A helical minibinder against deoxyribonuclease II from Otophysi

The target is deoxyribonuclease II, an enzyme that cuts DNA under acidic conditions; the sequence below may be one domain of it. The binder is a minibinder of 78 residues.

Target sequence: MYNCSVPVAFRPDIAVMAQICDGKTPVLKNRKSLQKLKSVGGQTFFSFAKSHNYVDDIYTGWVAQALGTDLLVESWLHQAHRLPSNCSLPRHVMNINRVCLPGPQMFRSYEDHSKWCVSYAFKDQWTCLGDLNRDGGQADRGGGLICSQNAIIYKAFRQAMAGYYHC

Starting binder sequence, the first reference: SKYGFFGSAASLQGRVDAALIHGGLEPKPDFKFDDKMSAEEAKKLLEKAIAFYSKRAKTEEQRAAVELLRAALQLMNS

Folding the sequences together gives this model.
């Protein structure tokens, strides 16, 4: 077994090594699913789903690049193997470090491991909700994001971002 | 599904809570998911949550939060 503690996001070539360390065949791109969905109200959503066989940070390795936008990502920051902001690819992924919510009750529920991201540029209007942290130890977790360009959703999430780690 | 959209109750709960909180709606303990539930039970509970919040959503932000819950239900059905 190889040492698999090296953060994937800092070294794109290490994504292949992380897959090898898990004893998996390097078939990263064949274990992804992108689907367009419509809600009952006619709102369009995009589902990004990955299996455990896609070994990479979903935000850096896929969603930011596919959407063509830089992302501000909220994931629980106090994990030991947290990935730092990654600015090595054409679209950047930056960790949110401060969130401002309307009250103590809302903030307490929020700290139960909410995972989301918003586009950095206001013009892009992307919001994604998911279940994956930016964490090197979780690169092989299955999971996904539901993404929307709905302006009301974007405003609600983007305005909660109060600070982030720059490139 | 092979791509595991909702792999656990905690995964579904996190999405539901984030949608509600950012939309200005309070999560209720009545709509707590757990891994003892079958997929069908979880879908029915999410349907109940959607009905509850739909009746109470007054602002555009609150209605948008409900739309995020409907999107999650649609993914459970796919």
């Amino acid at each position: 077994m190889y040492n698999c503690s090296v953060p994937v996001a800092f070294r794109p070539d290490i994504a292949v090594m992380a897959q090898i360390c898990d004893g998996k065949t390097p078939v990263l791109k064949n274990r992804k699913s992108l689907q367009k969905l419509k809600s009952v109200g006619g709102q369009t959503f995009f589902s990004f789903a990955k299996s455990h066989n896609y070994v990479d940070d979903i935000y850096t390795g896929w969603v930011a690049q596919a959407l063509g936008t830089d992302l501000l990502v909220e994931s629980w920051l106090h994990q030991a193997h947290r990935l730092p902001s990654n600015c090595s690819l054409p679209r950047h992924v930056m960790n949110i470090n401060r969130v401002c919510l309307p009250g103590p009750q809302m903030f307490r529920s929020y700290e139960d491991h909410s995972k989301w991201c918003v586009s950095y540029a206001f013009k892009d209007q992307w919001t994604c909700l998911g279940d994956l942290n930016r964490d090197g130890g979780q690169a092989d977790r299955g999971g996904g994001l539901i993404c929307s360009q709905n302006a009301i959703i974007y405003k609600a999430f983007r305005q909660a971002m109060a600070g982030y780690y720059h490139c | 599904s092979k791509y595991g959209f909702f792999g656990s109750a905690a995964s579904l709960q996190g999405r539901v809570d984030a949608a509600l909180i950012h939309g200005g709606l309070e999560p209720k303990p009545d709509f707590k998911f757990d891994d003892k539930m079958s997929a069908e039970e979880a879908k029915k509970l999410l349907e109940k949550a959607i009905a509850f919040y739909s009746k109470r959503a007054k602002t555009e932000e609150q209605r948008a939060a409900v739309e995020l819950l409907r999107a999650a239900l649609q993914l459970m059905n796919s």

The site on the target is largely greasy. Its strands offer Leu37, Phe45, Leu129 and Ile146, its helices offer Ile152, Ile153, Ala156 and Phe157, and Leu101, Met106, Tyr110 and Trp116 form a further patch. Polar groups lie around these, among them Ser39, Ser47 and the acidic Asp131. Every structure and every verdict here is computed, resting on a model's own score for the interface; nothing has been measured.

In the starting model, binder helices 1 and 3 do most of the work. On helix 1, Arg15 pairs with target Asp131, while Ile21 and His22 cover the patch around Tyr110. On helix 3, Leu68 sits among target Phe45, Leu129 and Ile153, and Leu75 rests on Leu37 and Ile146.

1. The first variant is G4K + A19L. Binder Gly4, in a loop, has no lasting contact with the target; Ala19, on helix 1, only grazes target Leu129 and Phe157. The variant underperforms the reference in silico, so the reference stays. Leu19 does pack against Leu129 and Phe157, and Lys4 still touches nothing, but the whole binder shifts and Ile21 loses Met106, Ser109 and Tyr110. The bulkier leucine may be what displaces helix 1, though the two swaps are not separated.

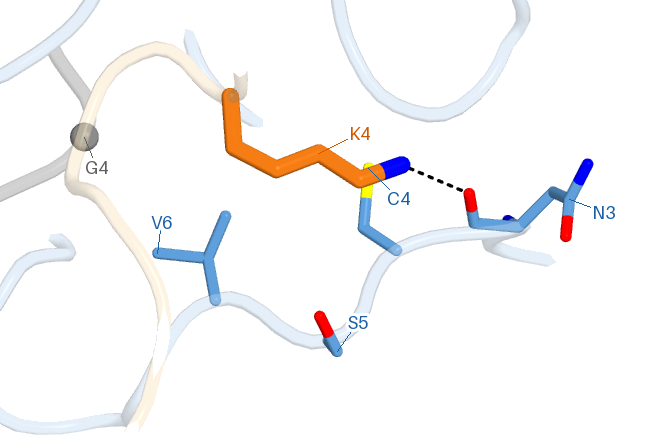
Close-up of G4K, with the old binder laid onto the new pose: old side chain gray, new one orange, and target residues Asn3, Cys4, Ser5 and Val6 blue. Throughout, dashed lines are the polar contacts of just the one model drawn; the description keeps to bonds found in a majority of the models.

2. Next comes L68E + L75I, both on helix 3. Leu68 fills the space between target Phe45, Leu129 and Ile153; Leu75 packs on Leu37 and Ile146. The variant is inferior by a wide margin, and the reference is kept. The model settles on no reliable placement, so there are no new contacts to read. A likely reason is the negative charge of Glu68 facing a greasy pocket, although L75I changes at the same time.

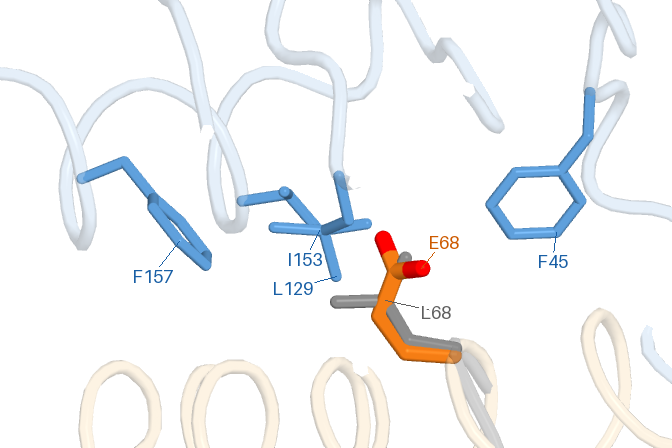
Close-up of L68E, laid onto the earlier design's pose, with target Phe45, Leu129, Ile153 and Phe157.

3. K2Q + L68R returns to the same pocket. Lys2, in a loop, makes no lasting contact, and Leu68 is still held by Phe45, Leu129 and Ile153. By the score this variant is far inferior, and the reference does not move. Again the predicted pose is too uncertain to interpret. Arginine is long and positively charged, which probably suits these greasy neighbours poorly.

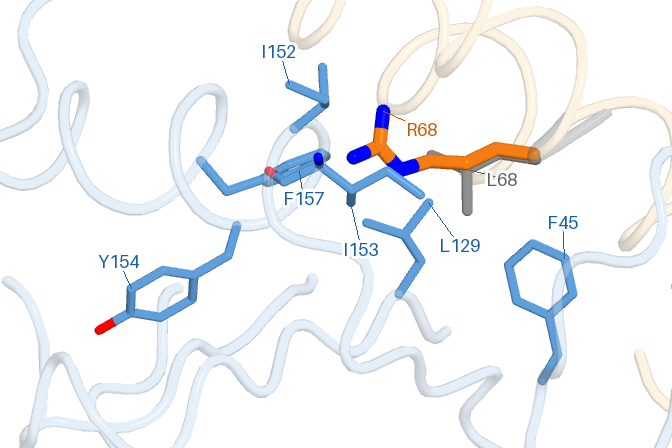
Close-up of L68R, laid onto the earlier design's pose, with target Phe45, Leu129, Ile152, Ile153, Tyr154 and Phe157.

4. A71V + L75H alters two more helix 3 positions. Ala71 packs on target Phe45, and Leu75 on Leu37 and Ile146. This variant outperforms the reference in silico and replaces it. Val71 now reaches Ile146 as well as Phe45, while His75 keeps Ile146 and hydrogen-bonds to Ser47. Arg15 gives up its salt bridge with Asp131 and packs on Leu129 instead. The pair plausibly gains from added greasy surface plus a polar partner, but the credit cannot be divided.

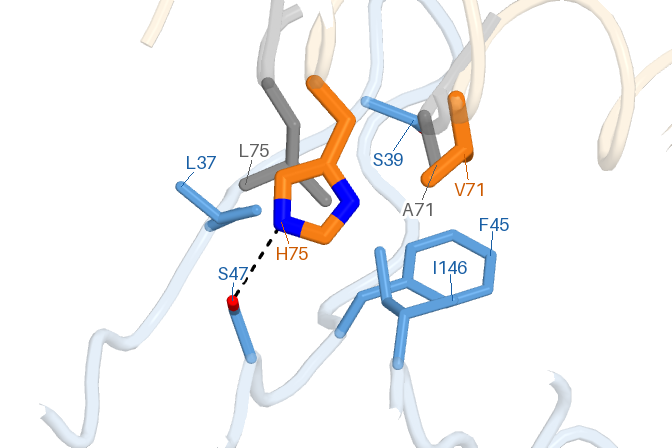
Close-up of L75H and A71V, with target Leu37, Ser39, Phe45, Ser47 and Ile146.

5. G7N + L68Y is built on that new reference. Gly7, in a loop, just brushes target Asp131; Leu68 packs on Phe45, Leu129 and Ile153. The variant underperforms heavily, and the reference remains. Asn7 forms a hydrogen bond to the backbone of Gly142, and Tyr68 one to the backbone of Leu129. Tyr68 also packs on Leu129 and Ile146, but loses Phe45 and Ile153. Even the recovered salt bridge between Arg15 and Asp131 does not rescue the score. Tyrosine may simply be too large and too polar at its tip for this pocket.

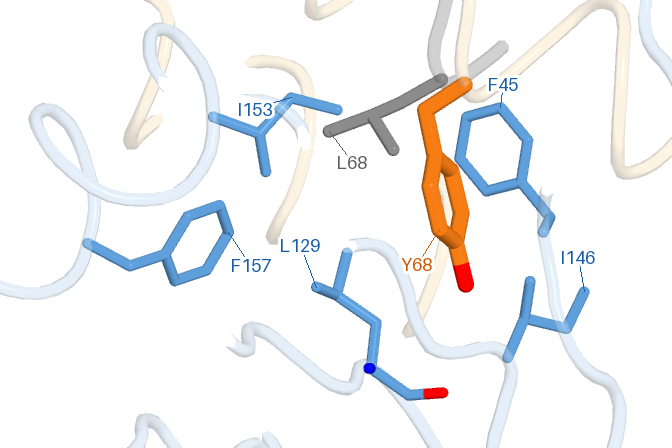
Close-up of L68Y, with target Phe45, Leu129, Ile146, Ile153 and Phe157.

6. H22K + E26D moves to the end of helix 1 and the loop after it. His22 packs on target Leu101, Tyr110, Trp116 and Phe157, and hydrogen-bonds to Tyr110 and to the backbone of Ala156; Glu26 has no lasting contact. Far inferior by the score, the variant is set aside. No dependable pose emerges. Lysine lacks the aromatic ring that histidine sets among these residues, a probable handicap, though E26D is not ruled out.

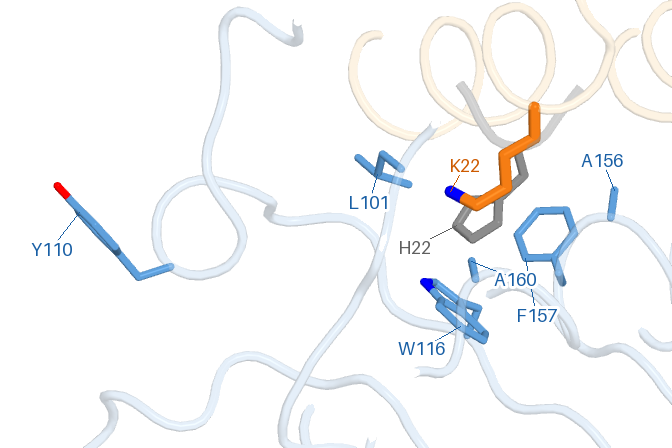
Close-up of H22K, with target Leu101, Tyr110, Trp116, Ala156, Phe157 and Ala160.

7. F5L + A19E pairs a loop swap with one on helix 1. Phe5 packs on target Ala49, Gly144 and Leu145, and Ala19 grazes Phe157. The variant falls far below the reference, which stands. Leu5 keeps only a faint touch on Asp131, Glu19 lies against Leu129, and Gln74 loses its hydrogen bond to the backbone of Lys38. The smaller Leu5 probably covers less of the target, but a charge beside Leu129 could matter too.

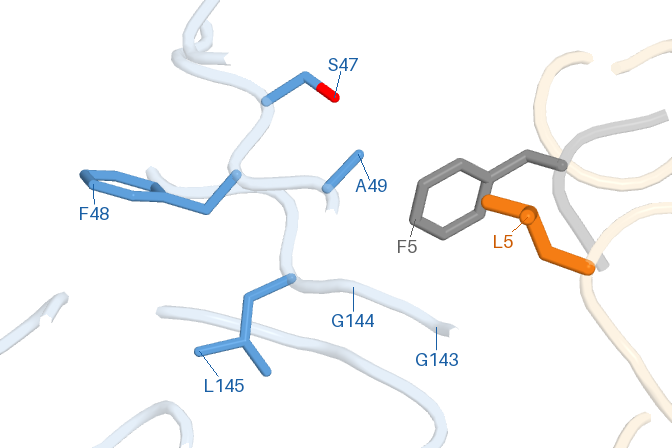
Close-up of F5L, with target Ser47, Phe48, Ala49, Gly143, Gly144 and Leu145.

8. D17W + L68K joins helix 1 to helix 3. Asp17 has only a slight contact with target Tyr110, whereas Leu68 is packed on Phe45, Leu129 and Ile153. The variant is much inferior by the score and is not carried forward. Its placement is unreliable, so the effect of Trp17 cannot be read. Lysine's charge in the pocket of Leu68 is a reasonable suspect.

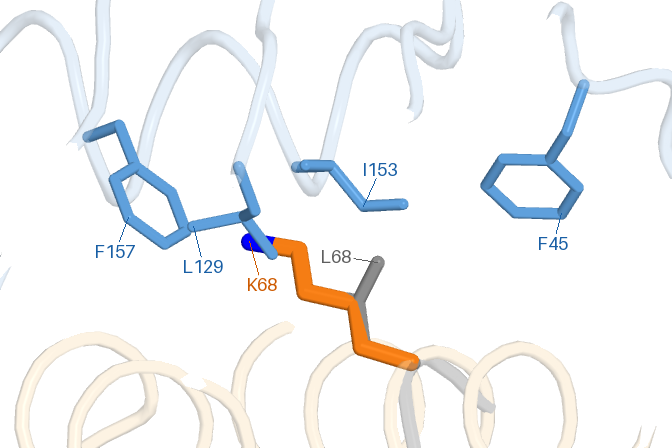
Close-up of L68K, laid onto the earlier design's pose, with target Phe45, Leu129, Ile153 and Phe157.

9. F5I + H22Y revisits two positions together. Phe5 packs on target Ala49, Gly144 and Leu145; His22 has the aromatic and hydrogen-bonding contacts described for H22K. The variant underperforms in silico, and the reference holds. Tyr22 packs on Val99, Leu101, Trp116, Phe157 and Ala160 and hydrogen-bonds to Asp112 and Trp116, while Ile5 merely skims its neighbours. With Tyr22 so well engaged, the weaker packing of the smaller Ile5 may be the cost, but this remains unproven.

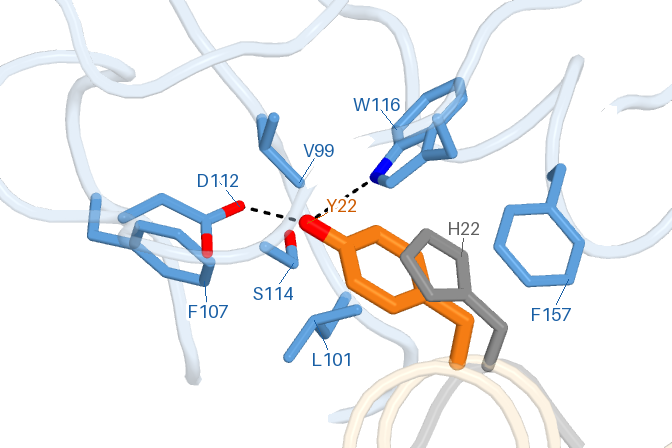
Close-up of H22Y, with target Val99, Leu101, Phe107, Asp112, Ser114, Trp116 and Phe157.

10. G23L + A39P changes two residues, Gly23 on helix 1 and Ala39 on helix 2, that have no lasting contact with the target. The variant is superior by the score and becomes the reference. Leu23 packs on target Ile153, Ala156 and Phe157, and Ala64 now packs on Ile153; Pro39 still touches nothing. New greasy contact from Leu23 is the visible gain, though any effect of Pro39 on the binder itself stays hidden.

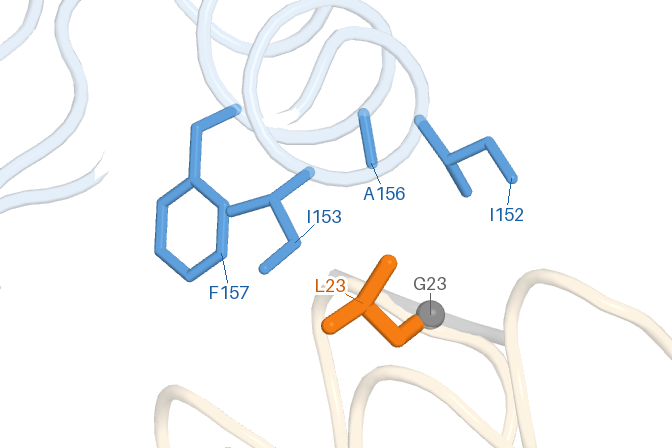
Close-up of G23L, with target Ile152, Ile153, Ala156 and Phe157.

11. S11D + H22Y stays on helix 1. Ser11 packs on target Asp131, and His22 now packs on Leu101, Trp116 and Phe157. The variant is level with the reference, which is retained. Asp11 remains against Asp131, an unfavourable pairing of like charges, but forms a salt bridge with Arg141. Tyr22 packs on Val99, Leu101, Tyr110, Trp116, Phe157 and Ala160 and hydrogen-bonds to Trp116. These gains and the charge clash may roughly cancel.

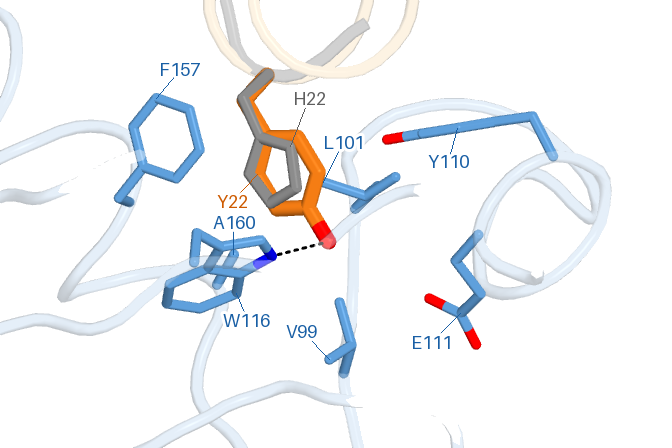
Close-up of H22Y, with target Val99, Leu101, Tyr110, Glu111, Trp116, Phe157 and Ala160.

12. E61R + L68R places two arginines on helix 3. Glu61 packs on target Ile152, and Leu68 on Phe45, Leu129 and Ile153. The variant underperforms by a large margin, leaving the reference in place. The model offers no trustworthy pose, so Arg61 cannot be judged. A positive charge in the greasy pocket at 68 is again the likelier problem.

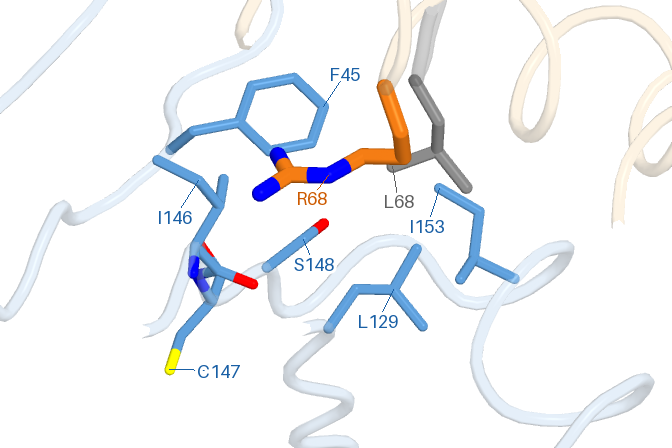
Close-up of L68R, laid onto the earlier design's pose, with target Phe45, Leu129, Ile146, Cys147, Ser148 and Ile153.

13. R15F + A64T acts on both main helices. Arg15, on helix 1, packs on target Leu129; Ala64, on helix 3, packs on Ile153. The variant outperforms the reference in silico and takes its place. Phe15 packs on Leu129 and Ile146, and Thr64 on Ile152 and Ile153. Asp17 gains a hydrogen bond to Ser109 and Ala10 packs on His113, while Leu23 loses Ile153 and Phe157. An uncharged aromatic ring probably suits Leu129 and Ile146 better than arginine does, but A64T may contribute.

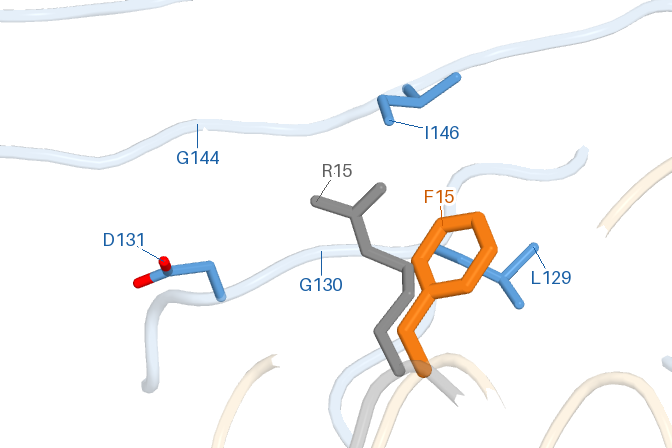
Close-up of R15F, with target Leu129, Gly130, Asp131, Gly144 and Ile146.

14. A10I + I21D tests helix 1 at two points. Ala10 packs on target His113, and Ile21 on Leu101 and Tyr110. By the score the variant neither gains nor loses, so the reference stays. Ile10 has no lasting contact, Asp21 keeps only Leu101, and the hydrogen bond from Asp17 to Ser109 disappears. These losses would suggest a decline; the contacts do not explain why none is predicted.

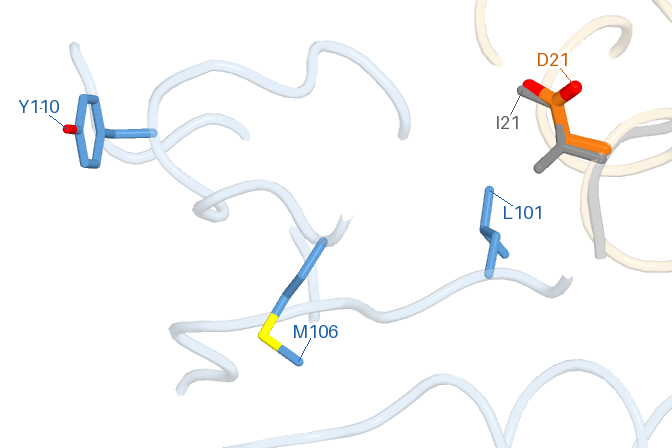
Close-up of I21D, with target Leu101, Met106 and Tyr110.

15. A10E + E26R changes Ala10, which packs on target His113, and Glu26, a loop residue that packs on Met106. The variant matches the reference, which is kept. Glu10 still packs on His113 and adds a hydrogen bond to it, whereas Arg26 loses Met106. The gain at one position may offset the loss at the other.

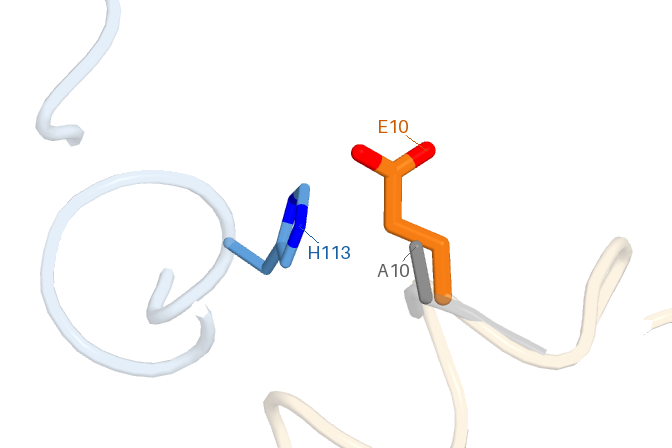
Close-up of A10E, with target His113.

The overall best is therefore the reference set by R15F + A64T, which also carries A71V, L75H, G23L and A39P. It is far superior to the starting design by the score, with a confidently predicted interface.

Final binder sequence: SKYGFFGSAASLQGFVDAALIHLGLEPKPDFKFDDKMSPEEAKKLLEKAIAFYSKRAKTEEQRTAVELLRVALQHMNS

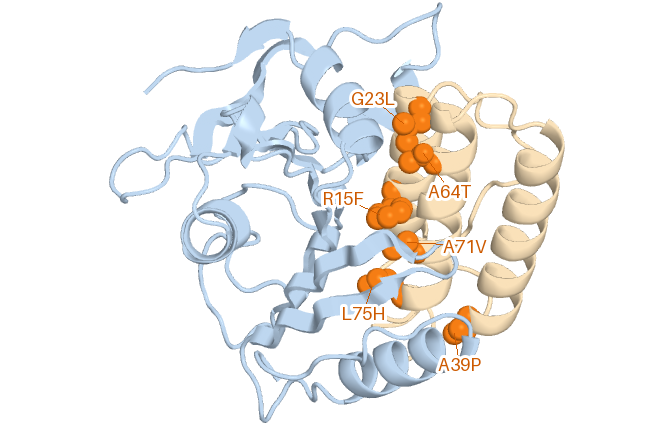
The whole final complex, target pale blue and binder pale orange, with the side chains that differ from the start as orange spheres.

What the predictions favor is a binder that keeps two greasy helices on this target. Position 68 gives the firmest lesson: leucine suits the pocket of Phe45, Leu129 and Ile153, and every variant with glutamate, arginine, lysine or tyrosine there falls far behind, whatever its partner swap. Nearby, valine at 71 and histidine at 75 are favored as a pair, the histidine adding a polar link to Ser47. Phenylalanine at 15 and leucine at 23 suit greasy neighbours, though each arrives with a second swap.

Position 22 appears to want an aromatic ring that can also hydrogen-bond. Histidine is the safer choice; tyrosine holds level in one variant and trails in another, and lysine does far worse, always in company. Phenylalanine at 5 looks worth keeping, since both smaller replacements appear in losing variants, as do both larger replacements for Ala19. The salt bridge to Asp131 seems dispensable, and position 10 tolerant. Above all, avoid placing charge in the pocket that Leu68 fills.